The target is a DUF4177 domain-containing protein, with this sequence: MDDSTATRWEYETVRPPRDPTMEEAADPKQELNEMAADGWELVDTIDYSGGGTKFLVFKRPAGEGDDG

The starting binder is an antibody Fv: VH: QVQLVQSGAEVKKPGASVKVSCKASGYIFDYDYFSWVRQAPGQGIEWMGWIHYKYAYVNYAQKVQGRVTMTTDRSTSTAYMDLRSLRSDDTAVYYCARDEEIETEDELSYTAFNVWGQGTTVTVSS VL: DVVMTQSPLSLPVTLGQPASISCRSSQSLLKNDVNTMLNWFQQRPGQSPRRLIYKVSNRASGVPDRFSGSGSGTDFTLKISRVEAEDVGFYYCMQQVQVPLTFGGGTKVEIK

Folding the sequences together gives this model.
């Protein structure tokens, strides 16, 4: 609906796992599911200038953590 | 100022298994890796594999593929390496080492083997 | 596999004199056009290895400034500007660009 009830968002970033040779370590499914279990929704990615994902960006409603 | 403390020396017969533990005394970040290497008497260093601390992604050296299992226990900050079907040429000092993830604004990298355990001597003899 | 070749295999040195250890890789160690992933380790007699140098030339914490690393591409050098008695032991280069991670065969530094 509208912002008159003032849903506020908090954000979190996660870097996809890499291995010690700087290759992508694996499909990030486990990490995505862990974030989802804590109420986080994936909303965007931020890439390195040369390509490839630097951050996965998540959001959830602010105040959710206050209620436990 | 992480220290890695490994389990004690083992003497085994061919065909047996050995499980070496590597306990961290300091903070381990979720994205760190633990690598395992070995050094046979009078020989150089051979990489055996690594494991991602949080997600347990593994990569094993081909020479030991099928005989090695690496695991972690995050509740005790411990990594394990289990080597099965031991042969006399598995006699070596086994080391764990931490590959610390370093995050900067422009890149992600690893400081490979930035902390080493004290080593665990495994002797395989009939 | 990336083959790492060290020379010399044995390096007798007079105390206070410089030492130089060569490491050559079978392929470039430049990763993603950004970092050259070549490391150096020291193993004193009876001890576990410790890291000396990472990314060719960066000294690890606590490593004296008499140790320096240089090189690019496939050719790398570790130098000790003035060898001290505590520098006796084995030195290993290691590539960090692809699995399996591979070490050079080692160079034994000893006081003559």
């Amino acid at each position: 609906m509208d912002d008159s009830t003032a849903t506020r968002w908090e954000y979190e970033t996660v870097r996809p796992p890499r291995d010690p040779t700087m290759e992508e370590a694996a499909d990030p499914k486990q990490e995505l599911n862990e974030m989802a279990a804590d109420g986080w929704e994936l909303v965007d990615t931020i890439d390195y200038s040369g390509g490839g994902t630097k951050f996965l960006v998540f959001k959830r409603p602010a105040g959710e953590g206050d209620d436990g | 100022q992480v220290q890695l403390v490994q389990s004690g020396a083992e003497v085994k017969k061919p065909g047996a298994s050995v499980k070496v533990s590597c306990k961290a005394s300091g903070y381990i970040f979720d994205y760190d890796y633990f690598s395992w290497v070995r050094q046979a008497p009078g020989q150089g260093i051979e990489w055996m594999g690594w494991i991602h601390y949080k997600y347990a992604y593994v990569n094993y050296a081909q020479k030991v593929q099928g005989r090695v299992t690496m695991t972690t226990d995050r509740s005790t900050s411990t990594a394990y390496m289990d080597l099965r079907s031991l042969r006399s040429d598995d006699t070596a000092v086994y080391y764990c080492a931490r590959d610390e993830e370093i995050e900067t604004e422009d890149e992600l990298s690893y400081t490979a083997f930035n902390v080493w355990g004290q080593g665990t001597t495994v002797t395989v003899s009939s | 596999d990336v083959v790492m070749t060290q020379s010399p295999l044995s390096l007798p040195v007079t105390l206070g004199q410089p030492a130089s250890i060569s490491c050559r890789s079978s392929q470039s160690l430049l990763k993603n056009d950004v970092n050259t992933m070549l490391n150096w380790f020291q193993q004193r007699p009876g001890q576990s290895p410790r890291r000396l140098i990472y990314k060719v030339s960066n000294r690890a914490s606590g490593v004296p400034d008499r140790f320096s690393g240089s090189g690019s591409g496939t050719d790398f050098t570790l130098k000790i500007s003035r060898v001290e008695a505590e520098d006796v032991g084995f030195y290993y280069c290691m590539q960090q660009v692809q699995v399996p991670l591979t070490f050079g065969g080692g160079t034994k530094v000893e006081i003559k």

The site centers on a target loop running from Arg15 to Asp27, with a neighboring helix that carries Gln30, Glu31 and Glu34. Target residues have no prefix, while H: and L: mark the antibody's heavy and light chains, each numbered sequentially. All structures and binding effects here are computed, and none has been tested experimentally. Each variant is made from and compared with the reference, the best design so far.

Problem: What follows from mutating H:aspartate 106 to tyrosine in CDR-H3, with L:glutamine 96 to leucine and L:valine 97 to serine in CDR-L3?

Solution: The model finds binding about equally likely, so the reference stays. H:Tyr106 gains packing against Ser49 and a backbone hydrogen bond with Gly50, while L:Leu96 loses the glutamine's hydrogen bond to the Pro20 backbone. Gains and losses may cancel.

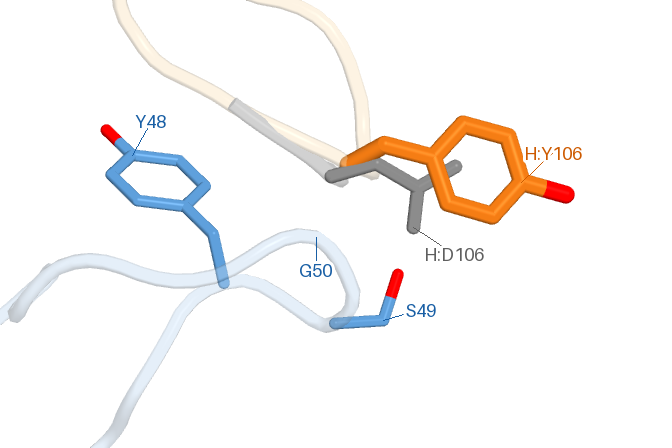
H:aspartate 106 to tyrosine, with the old side chain gray, the new one orange, and target Tyr48, Ser49 and Gly50 blue. These views use one predicted model apiece and draw its polar contacts as dashes; some don't hold up in repeat predictions, and the text doesn't count them.

Problem: How does a variant fare with H:tyrosine 55 to phenylalanine in CDR-H2, H:aspartate 106 to serine, and L:lysine 31 to arginine in CDR-L1?

Solution: Its predicted chance of binding is essentially unchanged, and it is not kept. H:Phe55 gives up the tyrosine's helix contacts, including a hydrogen bond to Glu34, and rests against Pro17. L:Arg31 preserves the Glu23 salt bridge and the hydrogen bond to the Thr21 backbone, while H:Ser106 adds a backbone bond with Gly50.

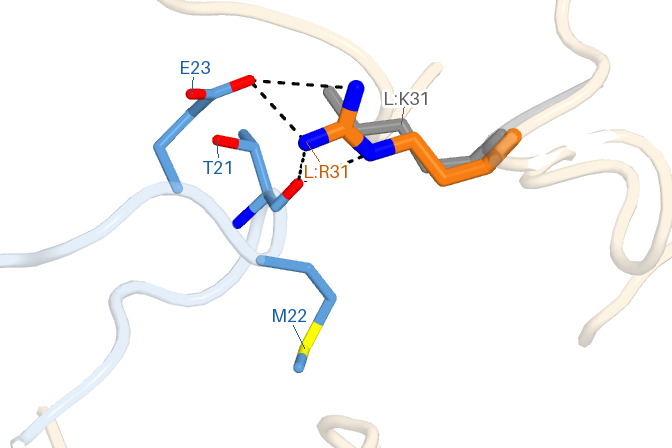
L:lysine 31 to arginine, beside Thr21, Met22 and Glu23.

Problem: What does H:tryptophan 50 to phenylalanine do in CDR-H2?

Solution: Binding is about as likely as before in the model, and tryptophan stays. The smaller ring still covers Asp19 and Pro20 but loses Thr21, suggesting that this last contact is dispensable.

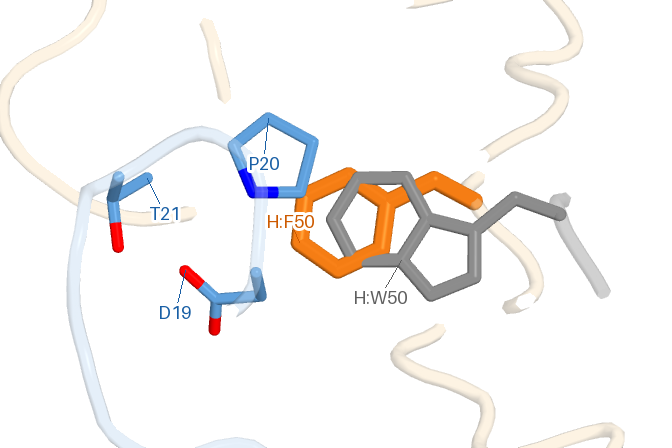
H:tryptophan 50 to phenylalanine, with Asp19, Pro20 and Thr21.

Problem: What if L:lysine 31 to arginine accompanies two CDR-L3 mutations, L:glutamine 98 to threonine and L:leucine 101 to asparagine?

Solution: The variant is modeled as less likely to bind and is dropped. Both original CDR-L3 residues only graze Thr21, and the variant cannot be placed reliably, so contacts offer no explanation.

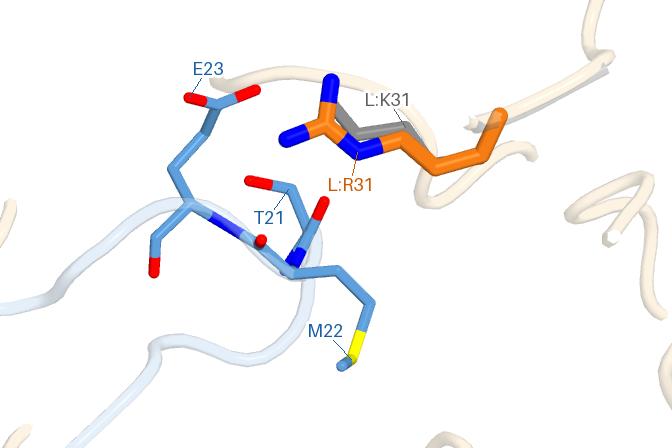
L:lysine 31 to arginine, overlaid on the reference pose near Thr21, Met22 and Glu23.

Problem: What comes of H:glutamate 101 to tyrosine and H:glutamate 103 to aspartate in CDR-H3, plus L:aspartate 33 to glutamate in CDR-L1?

Solution: By the model, this variant is far more likely to bind, and it becomes the reference. Previously both glutamates formed salt bridges with Arg15. Now the shorter H:Asp103 keeps its bridge and packing, while H:Tyr101 only brushes the arginine. Neither residue at L:33 makes steady contact. One acidic partner may suit Arg15, but no mutation can be credited individually.

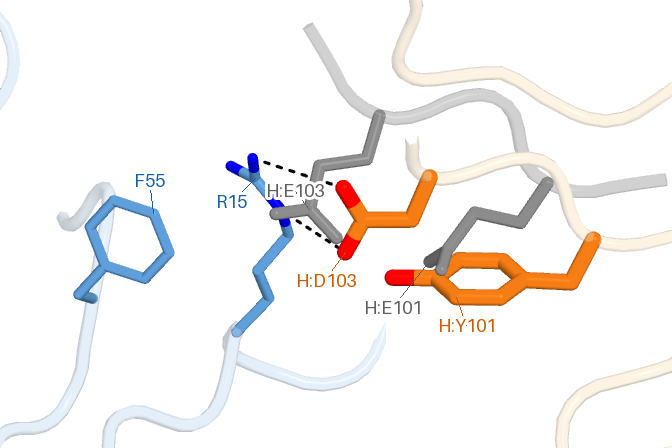
H:glutamate 103 to aspartate and H:glutamate 101 to tyrosine, with target Arg15 and Phe55.

Problem: How does H:leucine 108 to lysine in CDR-H3 fare alongside L:glutamine 98 to histidine and L:valine 99 to asparagine?

Solution: Binding becomes far less likely in the model, so the reference stands. Leucine lay against Arg15 and Met22, whereas lysine only skims Met22 and Tyr48. A positive charge may be unwelcome near Arg15. Both light-chain positions remain marginal to Thr21.

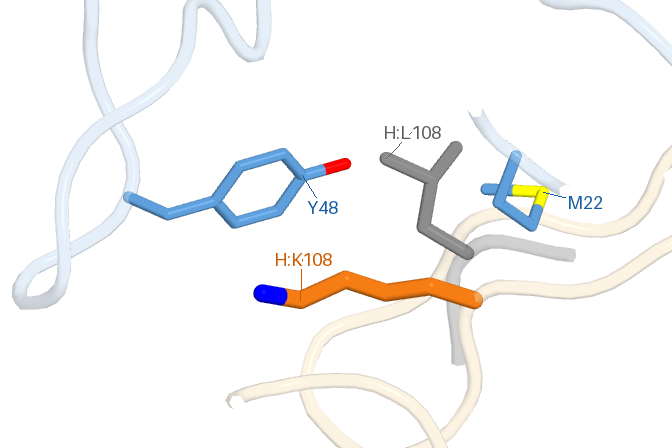
H:leucine 108 to lysine, near Met22 and Tyr48.

Problem: What happens with H:tyrosine 55 to tryptophan and H:tyrosine 57 to asparagine in CDR-H2, plus H:tyrosine 110 to alanine in CDR-H3?

Solution: The model rates the variant less likely to bind, and it is set aside. The pose shifts, with H:Trp55 reaching Pro16 and Pro17, and the tyrosine hydrogen bonds to Glu31 and Glu34 disappear. So does the salt bridge from H:Lys54 to Glu34. H:Ala110 retains only Pro20. The new packing apparently cannot repay these losses.

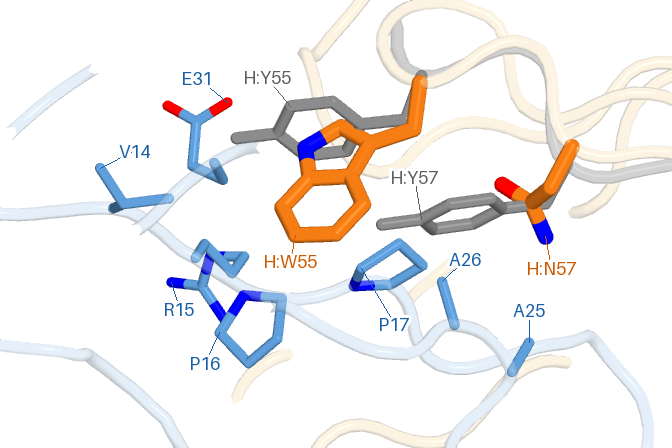
H:tyrosine 55 to tryptophan and H:tyrosine 57 to asparagine, with Pro16, Pro17, Ala26 and Glu31.

Problem: What is the effect of H:tyrosine 110 to asparagine alone?

Solution: The predicted likelihood of binding falls sharply, so tyrosine stays. Its ring spanned Asp19, Pro20 and Met22, but asparagine reaches only Met22. H:Tyr33 also loses its hydrogen bond to the Arg18 backbone. A small polar group seems a poor substitute for a broad ring here.

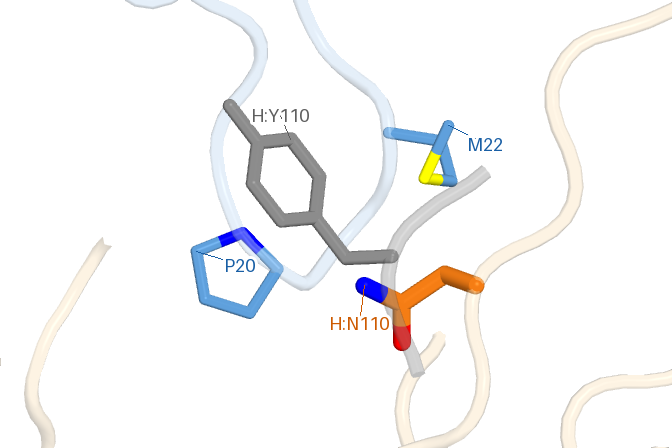
H:tyrosine 110 to asparagine, beside Pro20 and Met22.

Problem: What does H:leucine 108 to tryptophan do?

Solution: It makes binding more likely by the model and is carried into the reference. Tryptophan keeps leucine's contacts with Arg15 and Met22 and adds Pro16, Arg18 and Tyr48. Its large, flat ring probably fills space that leucine left open, without introducing charge beside the arginines.

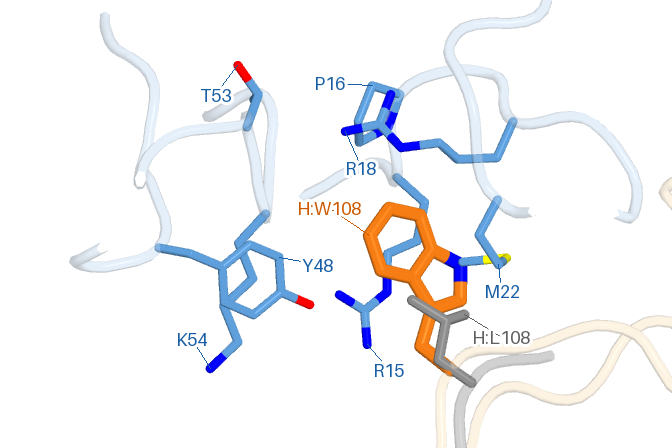
H:leucine 108 to tryptophan, among Arg15, Pro16, Arg18, Met22 and Tyr48.

Problem: How does L:lysine 31 to serine compare?

Solution: This variant is predicted to be less likely to bind, and lysine is retained. Serine loses both the Glu23 salt bridge and the hydrogen bond to the Thr21 backbone. It presumably lacks the reach and charge that lysine and arginine share.

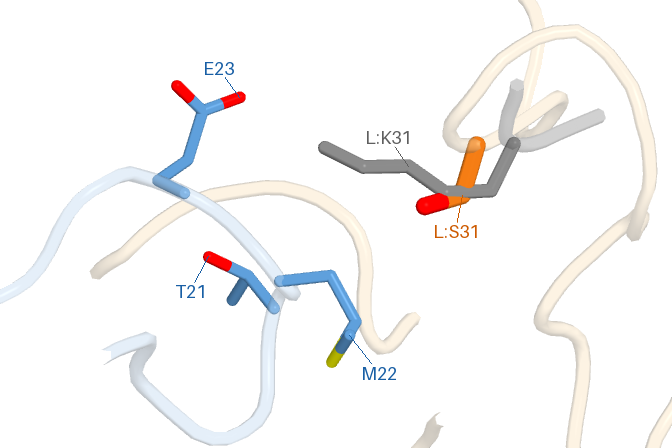
L:lysine 31 to serine, with Thr21, Met22 and Glu23.

Problem: What results from combining H:tyrosine 55 to leucine, H:tyrosine 57 to glycine and, in CDR-H3, H:serine 109 to methionine?

Solution: The model judges binding far less likely, and the mutations are discarded. The tyrosines lay along the helix and hydrogen bonded to its glutamates. Leucine scarcely reaches Gln30, and glycine holds no steady contact. H:Met109 gains Met22, but H:Trp108 loses Pro16, Met22 and Tyr48, so the damage may arise in both loops.

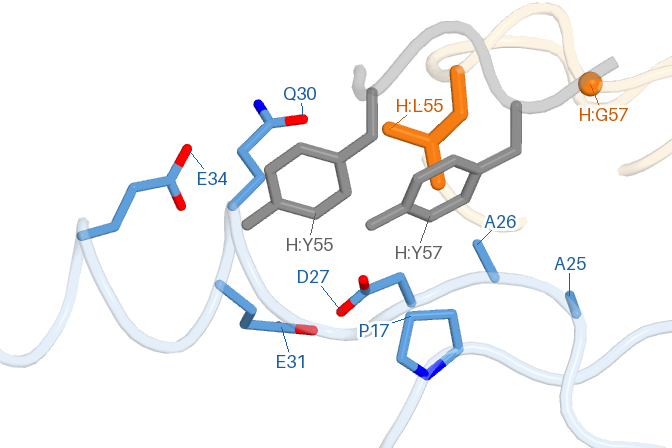
H:tyrosine 55 to leucine and H:tyrosine 57 to glycine, near Ala26, Gln30, Glu31 and Glu34.

Problem: What about H:serine 109 to asparagine?

Solution: Binding is computed to be less likely, so serine remains. Serine lightly touches Met22, and asparagine lightly touches Pro20 and Met22. These contacts do not explain the decline.

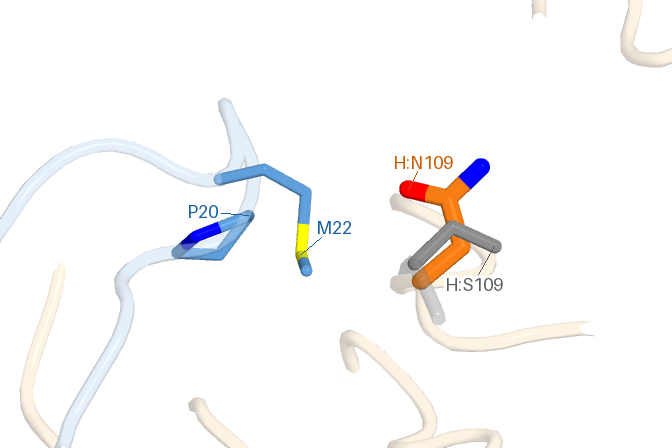
H:serine 109 to asparagine, beside Pro20 and Met22.

Problem: What follows from H:tyrosine 33 to asparagine in CDR-H1?

Solution: The variant is much less likely to bind according to the model, and is not adopted. Asparagine still hydrogen bonds to the Arg18 backbone, but the ring's packing across Arg18, Asp19 and Pro20 is gone and the pose shifts. The hydrogen bond alone appears insufficient.

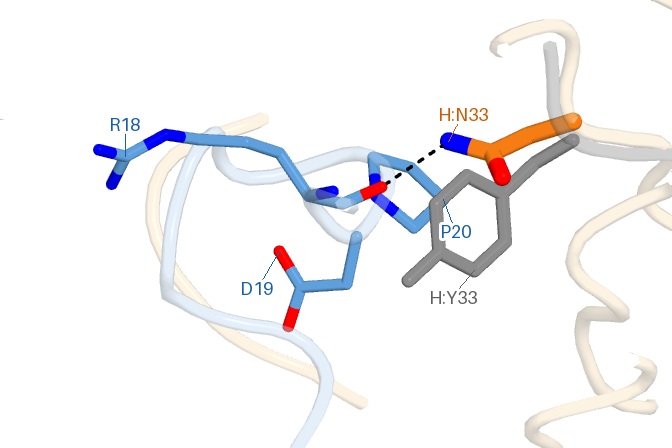
H:tyrosine 33 to asparagine, with Arg18, Asp19 and Pro20.

Problem: How do H:tryptophan 50 to arginine, H:lysine 54 to isoleucine and H:aspartate 103 to phenylalanine fare together?

Solution: They leave binding far less likely in the model, and none is kept. No reliable pose emerges. The mutations remove a ring lying on Asp19 through Thr21 and the salt-bridge partners of Glu34 and Arg15, and any of these losses could contribute.

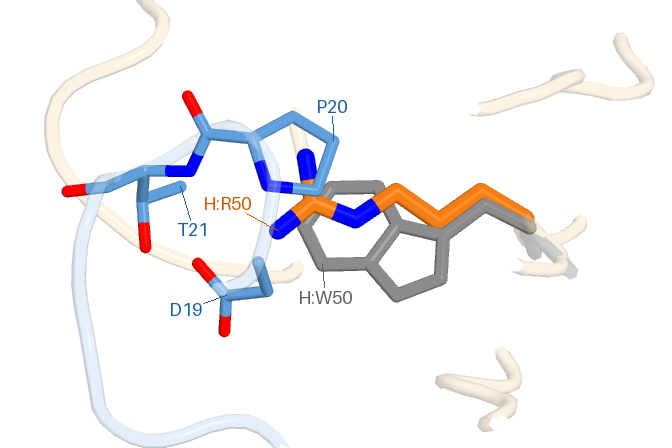
H:tryptophan 50 to arginine, overlaid on the reference pose near Asp19, Pro20 and Thr21.

Problem: What does H:tyrosine 110 to alanine do by itself?

Solution: The modeled chance of binding drops steeply, and the reference is unchanged. Alanine keeps Pro20 but loses Asp19 and Met22, and H:Tyr33 again loses its bond to Arg18. As with asparagine, removing the ring seems to unsettle other contacts.

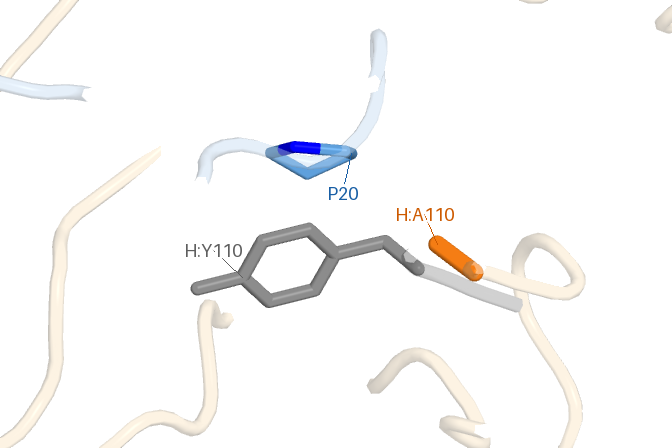
H:tyrosine 110 to alanine, beside Pro20.

Problem: What is the effect of H:tyrosine 57 to phenylalanine?

Solution: Binding is predicted to be far less likely, so tyrosine stays. Phenylalanine rests against Pro17, Ala25 and Ala26 but cannot hydrogen bond to Glu31. H:Lys54 and H:Tyr55 also lose their polar links to Glu34, suggesting that this hydroxyl helps hold CDR-H2 against the helix.

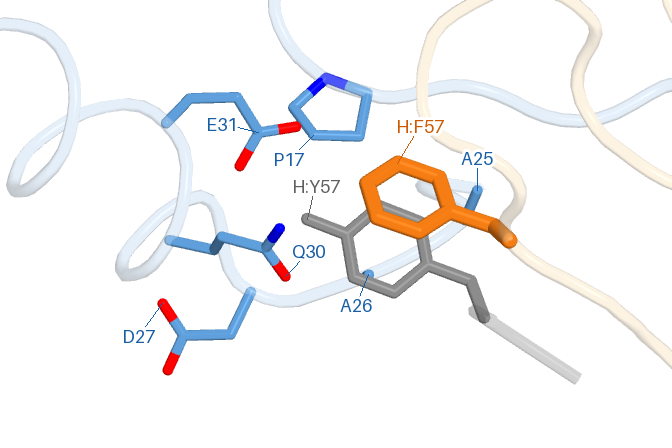
H:tyrosine 57 to phenylalanine, with Pro17, Ala25, Ala26 and Glu31.

The best design overall combines H:glutamate 101 to tyrosine, H:glutamate 103 to aspartate, L:aspartate 33 to glutamate and H:leucine 108 to tryptophan. The model finds it far more likely to bind than the start, with moderate confidence in the interface.

Its sequence is: VH: QVQLVQSGAEVKKPGASVKVSCKASGYIFDYDYFSWVRQAPGQGIEWMGWIHYKYAYVNYAQKVQGRVTMTTDRSTSTAYMDLRSLRSDDTAVYYCARDEYIDTEDEWSYTAFNVWGQGTTVTVSS VL: DVVMTQSPLSLPVTLGQPASISCRSSQSLLKNEVNTMLNWFQQRPGQSPRRLIYKVSNRASGVPDRFSGSGSGTDFTLKISRVEAEDVGFYYCMQQVQVPLTFGGGTKVEIK

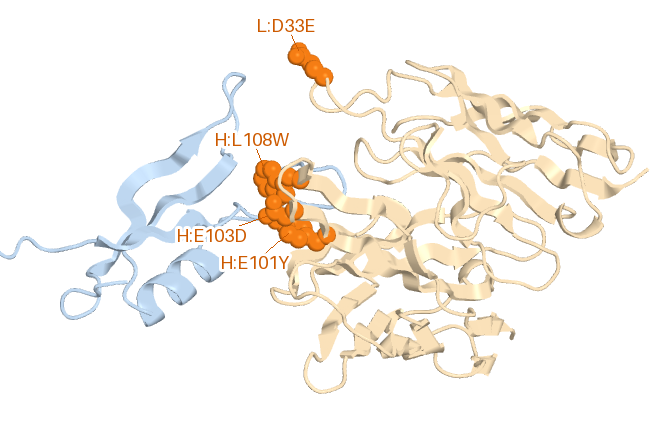
The final complex, with the target pale blue, the binder pale orange, and side chains that differ from the start as orange spheres.

Against this target, the predictions favor aromatic cover over the loop from Arg15 to Met22: tyrosines at H:33 and H:110, tryptophan at H:108, and tryptophan or phenylalanine at H:50. At the helix they favor H:Tyr57, whose hydroxyl meets Glu31. H:Tyr55 bonds to Glu34, although phenylalanine was tolerated there in one combination.

Around these rings, the favored design pairs opposite charges: a long, positive side chain at L:31 for Glu23, H:Asp103 for Arg15, and H:Lys54 for Glu34, though the last two were never varied alone. The predictions argue against small replacements for H:Tyr33 or H:Tyr110, removing the H:Tyr57 hydroxyl, serine at L:31, asparagine at H:109 and, less certainly, positive charge at H:108.